# Designing a nanobody against a polymerase beta nucleotidyltransferase domain

The surface this nanobody covers combines helices, strands and loops, with exposed hydrophobic side chains among charged ones. It belongs to a polymerase beta nucleotidyltransferase domain-containing protein from the PVC group. All structures and changes in binding described here are computed, not measured.

Target sequence: MKDIIEKIKTAICDLEKTNGNILVFALFLREGLFDKWDIIVAASWLDSKKMDDYKIISSEIQKVLNDSEFLQFSRIVILDQDDPVVSFLQNLKTIKNGSYQEFSGEVLSNQFGFTIKRAYLLRSQKIDKTSSN

Starting nanobody: EVQLVESGGGLVQAGGSLRLSCVASGIISDVYTMAWYRQPPGNERDWVATILVDVTKYADSVKGRFTVSRDNAKNTLYLQMNSLEPEDTATYYCWDGFYGIWGQGTLVTVSS

This is the structural model for those sequences.
């Protein structure tokens, strides 16, 4: 998993260079997925209702992963920036560059309505003007 | 609750084609992964093909012969299998990333 995280950090940086800041980027392992990870992402330039925005994410992820690594992902979840989950993750830890934070599922499961076994938070930041926009 | 049901398996001669279907009892979407796996007799379950959004990936042994697709309006994942070989004989399983569930499988037997 550590090698995949380093590759995803590259994809995050590339997404930000092309599109703008990412507010949240996380990997969630849900109970029952047997080593399959959800990609959780929020940015002001992403709309959860636009399939083309999911293509932006899937395209950048597949560029940095080989085929066996790519199959470890179970879904892409775009959160709109006003989603309470975005604020929750931003308040857990600020992560802007070059790092990540692992969280146990207990911290997160109460917020999401399903059991999370493990999570990695790879980006977590607020917009400079306001955090509540 | 949600179930996946595979169909379309059967006996086919080498060089033939089959199309497998996997019907979900719930709504499927492009935003989560669906995949095909297969379990040859007496062996472990092996990955075959994956689809997520517009990205498709294939095991090397099936590249160029198999095509995965889905029809969200019909809640169905497909596997088009062409140029079948005896080594493709297996039970084929559908997997869904939203619920994390497997179908019961459909048997494909390829005769020489």
């Amino acid at each position: 998993m550590k090698d995949i995280i380093e590759k995803i950090k590259t994809a995050i940086c590339d997404l930000e260079k092309t599109n703008g800041n990412i507010l949240v980027f996380a990997l969630f392992l849900r109970e029952g997925l047997f080593d399959k990870w959800d990609i959780i992402v929020a940015a002001s330039w992403l709309d959860s209702k636009k399939m083309d925005d999911y293509k932006i994410i899937s395209s950048e992820i597949q560029k940095v992963l080989n085929d066996s690594e790519f199959l470890q992902f179970s879904r892409i979840v775009i959160l709109d920036q006003d989603d309470p989950v975005v604020s929750f993750l931003q308040n857990l830890k600020t992560i802007k560059n070059g790092s990540y934070q692992e969280f146990s599922g207990e911290v997160l499961s109460n917020q999401f309505g399903f059991t999370i076994k493990r999570a990695y938070l790879l980006r977590s930041q607020k917009i400079d003007k306001t955090s509540s926009n | 609750e949600v179930q996946l049901v595979e169909s379309g398996g059967g006996l086919v001669q080498a060089g033939g084609s089959l199309r497998l279907s996997c019907v979900a009892s719930g709504i499927i979407s492009d935003v989560y992964t669906m995949a095909w796996y297969r379990q040859p007799p007496g062996n472990e379950r092996d990955w075959v093909a994956t689809i997520l959004v517009d990205v498709t990936k294939y095991a090397d042994s099936v590249k160029g012969r198999f095509t995965v697709s889905r029809d969200n309006a019909k809640n169905t994942l497909y596997l088009q299998m062409n140029s079948l070989e005896p080594e493709d004989t297996a039970t084929y399983y559908c997997w869904d990333g939203f619920y994390g569930i497997w179908g019961q499988g459909t048997l494909v037997t390829v005769s020489s």

Numbering runs sequentially along each chain, with no antibody scheme. Each step makes one replacement in the best design so far and is compared with that design.

## Step 1: G97N

What happens when binder G97, in CDR3, gains a side chain?

Prediction: G97N is disfavored by the calculation. The glycine backbone hydrogen-bonds to target R30, whereas the variant has no reliable pose. The loop may need glycine's small size or flexibility.

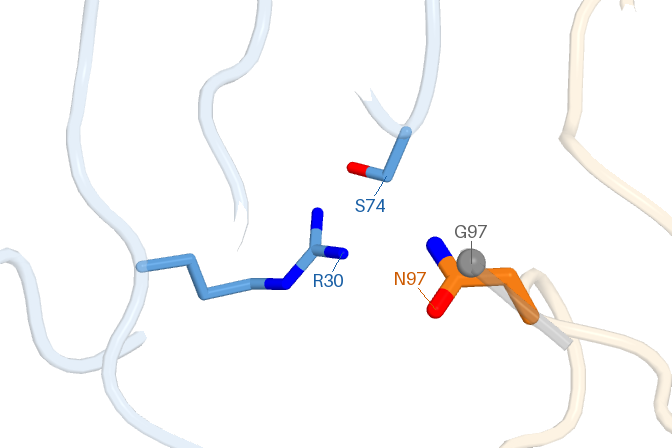
G97N beside target R30 and S74, with the old residue gray, the new one orange and the target's residues blue. Each close-up shows one of several predicted models, with close polar atoms joined by dashes; a bond that most other predictions lack is treated as absent in the text.

## Step 2: L52Y

How does an aromatic ring fare at binder position 52, in CDR2?

Prediction: L52Y lowers computed binding. Leucine rests against target F70 and I76. The tyrosine variant cannot be placed with confidence, but its larger, polar-tipped ring may fit that hydrophobic patch poorly.

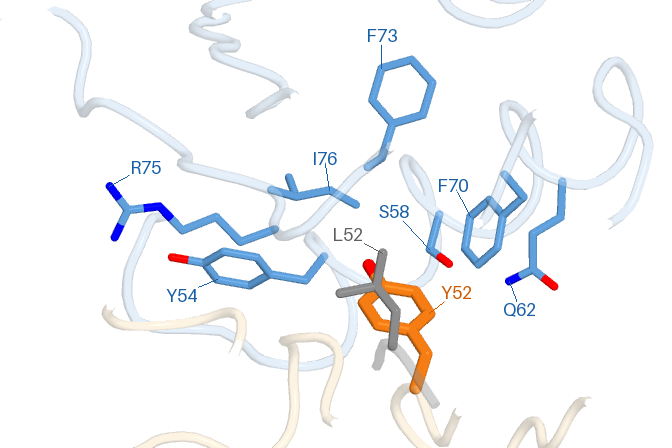
L52Y with target residues including F70, F73 and I76.

## Step 3: D54I

What follows if binder D54, in CDR2, becomes hydrophobic?

Prediction: D54I is expected to reduce affinity. Aspartate lies against target K55 and hydrogen-bonds to S58. The variant's pose is uncertain, though isoleucine can offer neither that bond nor a charge complementary to lysine.

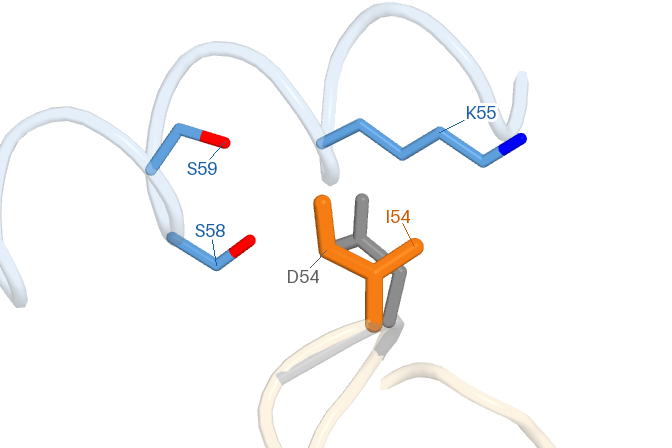
D54I near target K55, S58 and S59.

## Step 4: L52E

What does a negative charge do at binder position 52?

Prediction: L52E gives much lower predicted affinity. No dependable pose emerges, but a carboxylate would probably be costly to bury against target F70 and I76. Together with step 2, this suggests a need for a medium-sized nonpolar residue.

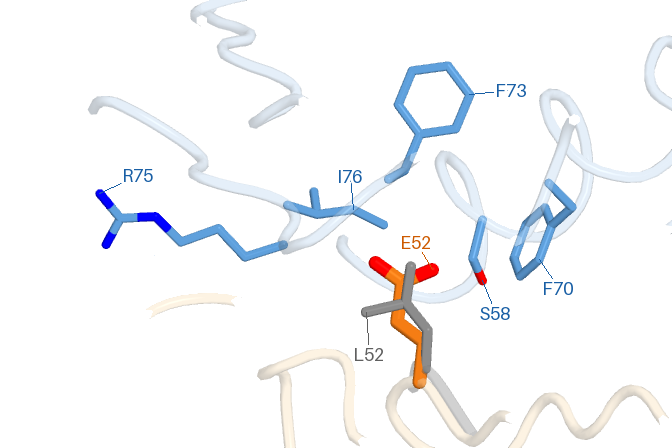
L52E laid onto the earlier design's pose, near target F70, F73 and I76.

## Step 5: K57W

How does tryptophan compare with binder K57, in CDR2?

Prediction: with K57W, the modelled interface deteriorates. Lysine forms a salt bridge with target D67, which tryptophan cannot do. That loss is a plausible cause, although the variant's placement is unresolved.

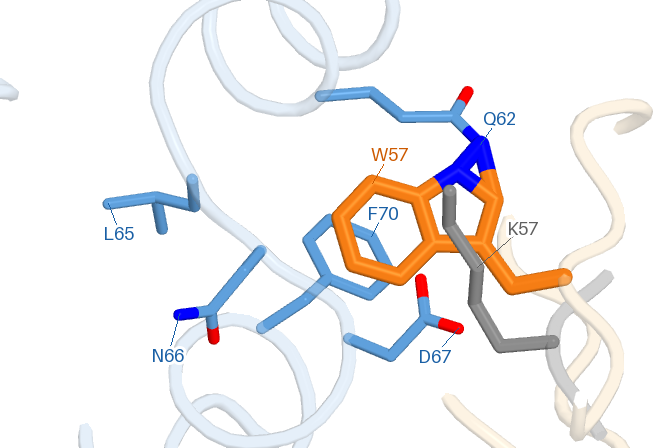
K57W with target residues including Q62, D67 and F70.

## Step 6: G100K

What does lysine bring to binder position 100, in CDR3?

Prediction: G100K leaves computed binding essentially unchanged. Glycine only grazes target G32 and L33, while lysine settles against G32 but nears the like-charged R30. Binder W95 and W102 gain contact with target F34, and binder L52 loses target I76. These effects may cancel, and the starting design stays the best so far.

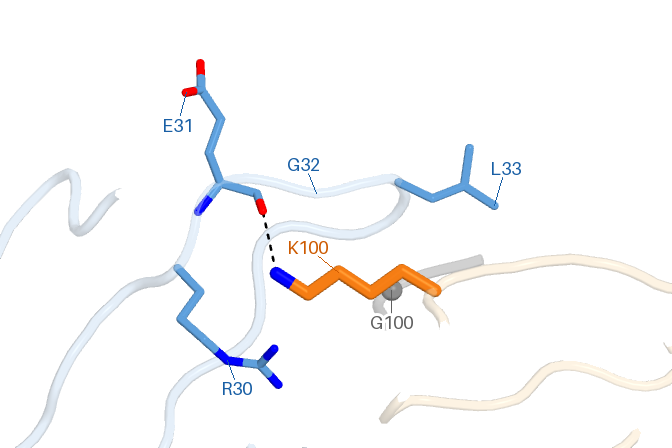
G100K beside target R30, E31, G32 and L33.

## Step 7: V31T

What happens when a hydroxyl replaces one methyl group of binder V31, in CDR1?

Prediction: V31T is expected to enhance affinity greatly and is carried forward. Both residues touch target M51 and Y54 and share a backbone-to-backbone hydrogen bond with I76, so the contacts do not explain the gain. Threonine keeps valine's branched shape and may better suit a partly exposed site.

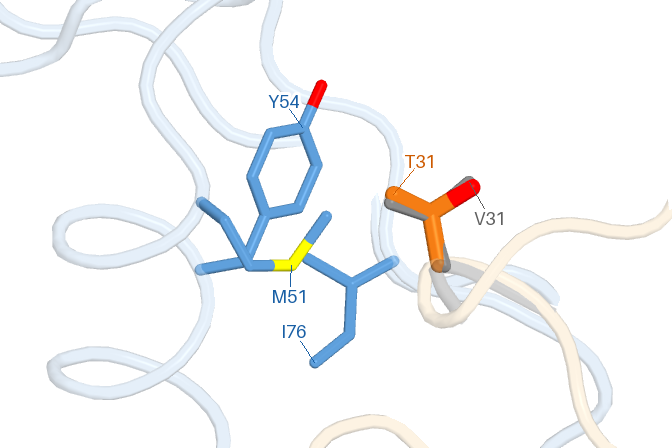
V31T with target M51, Y54 and I76.

## Step 8: V53D

How does aspartate fare in place of binder V53, in CDR2?

Prediction: V53D is strongly disfavored by the calculation. Valine nestles against target Y54, K55 and S58. Aspartate forms a salt bridge with K55, hydrogen-bonds to S58 and Q62, and touches F70, but it leaves Y54 and the pose shifts. Although other contacts form, binder T31, W47 and D54 lose target M51, L71 and K55, respectively. The new polar bonds apparently cannot repay the disturbed packing.

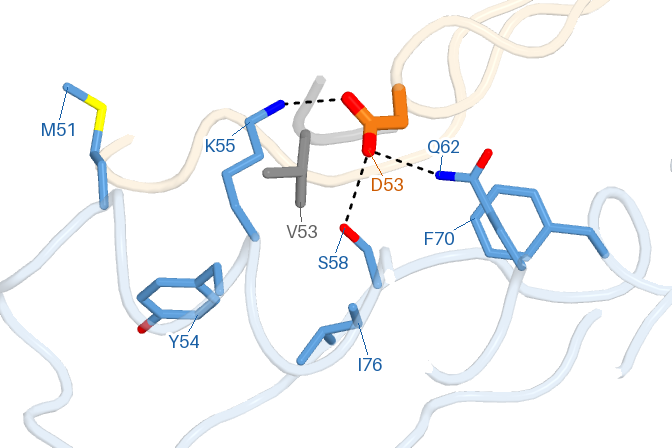
V53D with target residues including Y54, K55, S58 and Q62.

## Step 9: D30H

What does histidine do at binder position 30, in CDR1?

Prediction: computed binding goes down with D30H. Both side chains touch target M51, but neighbouring binder T31 loses its own contact with that methionine. The ring may crowd this spot, though the contacts leave the cause unclear.

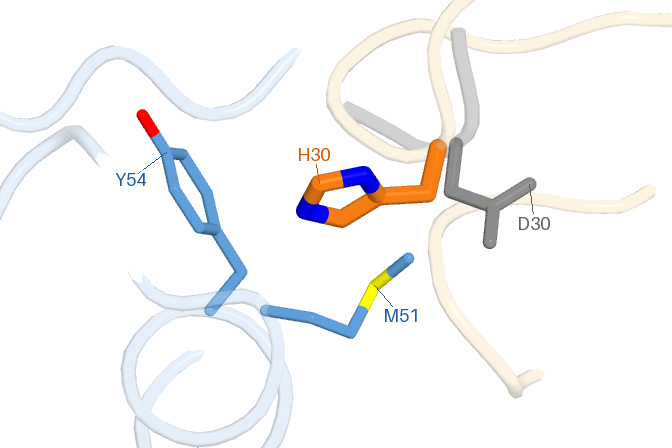
D30H beside target M51 and Y54.

## Step 10: T33I

What changes when binder T33, in CDR1, becomes isoleucine?

Prediction: the modelled interface deteriorates sharply with T33I. Threonine's hydroxyl hydrogen-bonds to the backbone of target F73 and S74. Isoleucine keeps the backbone-to-backbone bond with S74 and lies against F70, F73 and S74, but has no polar group. CDR2 contacts also rearrange, with binder D54 losing its bond to target S58. Extra packing seems a poor substitute for these hydrogen bonds.

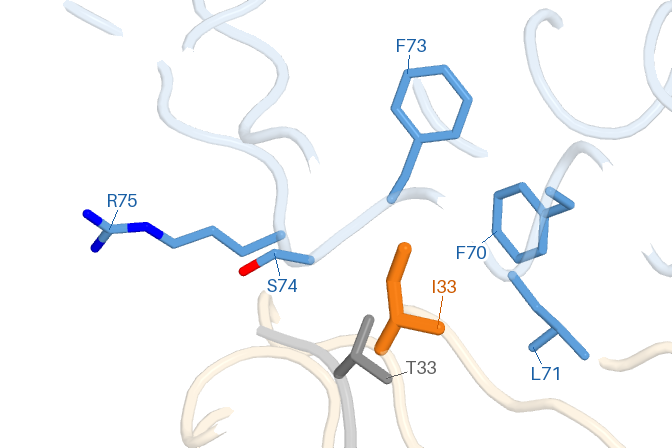
T33I with target residues including F70, F73 and S74.

## Step 11: V55M

How does a longer side chain compare with binder V55, in CDR2?

Prediction: V55M makes predicted affinity much lower. Methionine meets the same target residues as valine: S58, Q62 and F70. Binder K57 gains contact with target Q62, but the hydrogen bond from binder D54 to target S58 and the salt bridge from binder K63 to target D67 disappear. The added length may displace neighbouring residues.

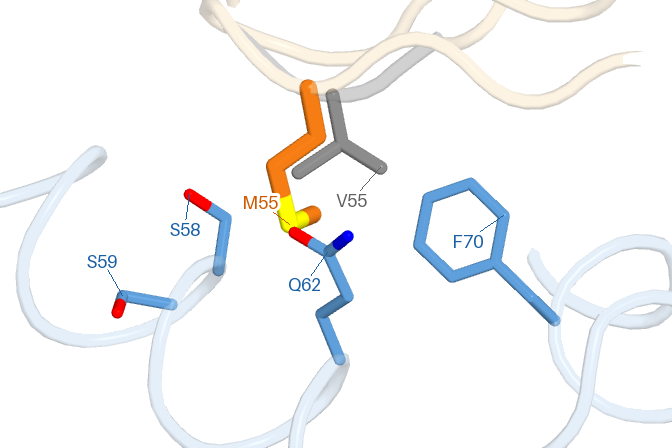
V55M near target S58, S59, Q62 and F70.

## Step 12: T33Q

What does glutamine do at binder position 33?

Prediction: the modelled interface improves with T33Q, which joins V31T in the best design so far. The side-chain hydrogen bonds now go to the backbone of target L71 and F73, instead of F73 and S74. The backbone-to-backbone bond with S74 persists, while binder T31 loses target M51. Glutamine's longer reach probably suits this stretch of backbone.

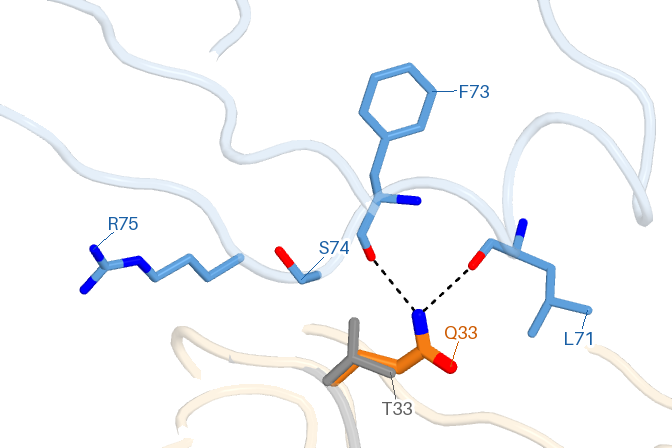
T33Q with target L71, F73, S74 and R75.

## Step 13: Y99R

What follows when binder Y99, in CDR3, becomes arginine?

Prediction: Y99R raises predicted affinity and is kept. Either residue only brushes target L33, so the effect may be indirect. Binder Q33 moves one hydrogen bond from the backbone of target L71 to that of F70, and trades packing against S74 for F70 and L71. Binder K57 packs less against target D67 but retains the salt bridge.

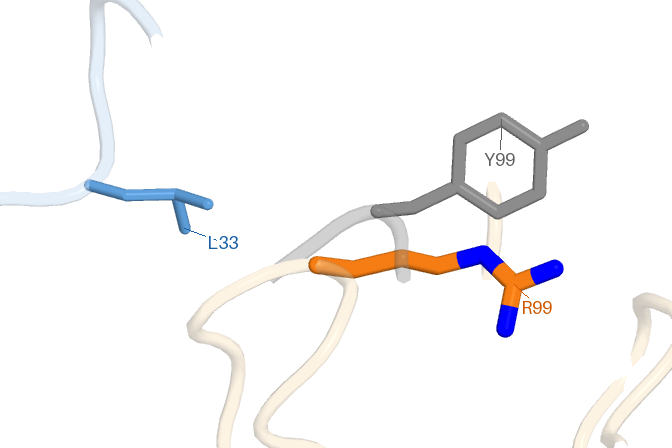
Y99R beside target L33.

## Step 14: T50E

How does glutamate fare at binder position 50, in CDR2?

Prediction: T50E is expected to reduce affinity substantially. Threonine touches target F70 and L71, while glutamate keeps only L71. Binder Q33 also leaves F70, bonding instead to target K36 and the L71 backbone. As at position 52, a charge seems ill suited to hydrophobic surroundings.

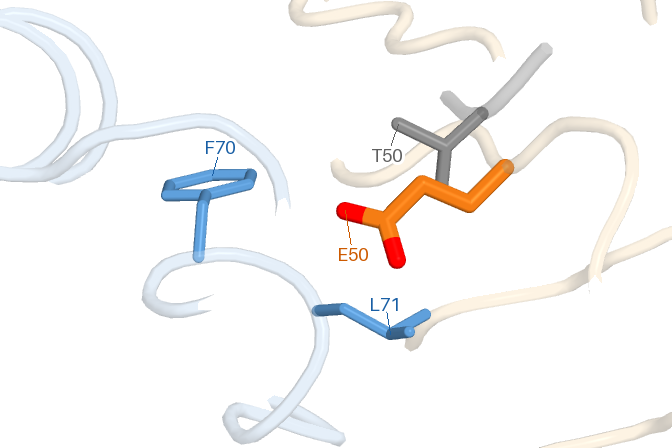
T50E with target F70 and L71.

## Step 15: Q33M

What happens when methionine, of similar length, replaces binder Q33?

Prediction: computed binding drops steeply with Q33M. Methionine lies against target F70, L71, F73 and S74 and keeps the backbone-to-backbone bond, but glutamine's side-chain bonds to the F70 and F73 backbone vanish. Binder T50 also loses target F70, and binder G97 its bond to target S74. As with isoleucine, packing apparently cannot replace hydrogen bonding here.

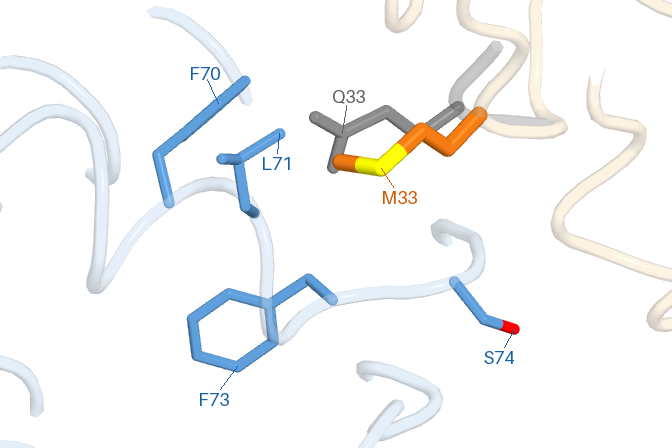
Q33M with target F70, L71, F73 and S74.

## The final design

The best design overall carries V31T, T33Q and Y99R. Its modelled interface is confident, and its predicted affinity is much higher than at the start.

Final nanobody: EVQLVESGGGLVQAGGSLRLSCVASGIISDTYQMAWYRQPPGNERDWVATILVDVTKYADSVKGRFTVSRDNAKNTLYLQMNSLEPEDTATYYCWDGFRGIWGQGTLVTVSS

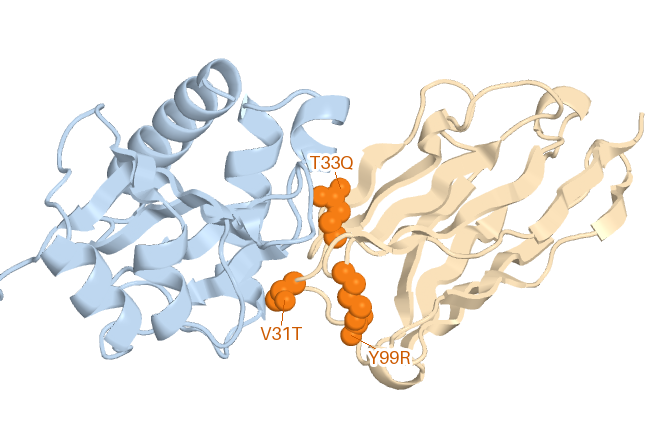
The whole final complex, with the target pale blue, the binder pale orange and the side chains that differ from the start as orange spheres.

## What this target wants from a binder

The predictions favor a CDR1 that pairs its backbone with target S74 and I76. Binder position 31 does better with threonine than valine. Position 33 needs a polar side chain, preferably glutamine, that can hydrogen-bond to the target backbone around F70 and F73.

In CDR2, they favor compact, uncharged residues at binder T50, L52, V53 and V55, covering target Y54, F70, L71 and I76. Charge suits binder D54, beside target K55 and S58, and binder K57, opposite target D67. Elsewhere, aspartate is preferred to histidine at binder position 30, glycine to asparagine at 97, and arginine to tyrosine at 99.

The calculations argue against acids at binder positions 50, 52 and 53, extra bulk at 52 and 55, and hydrophobic replacements at 33, 54 and 57.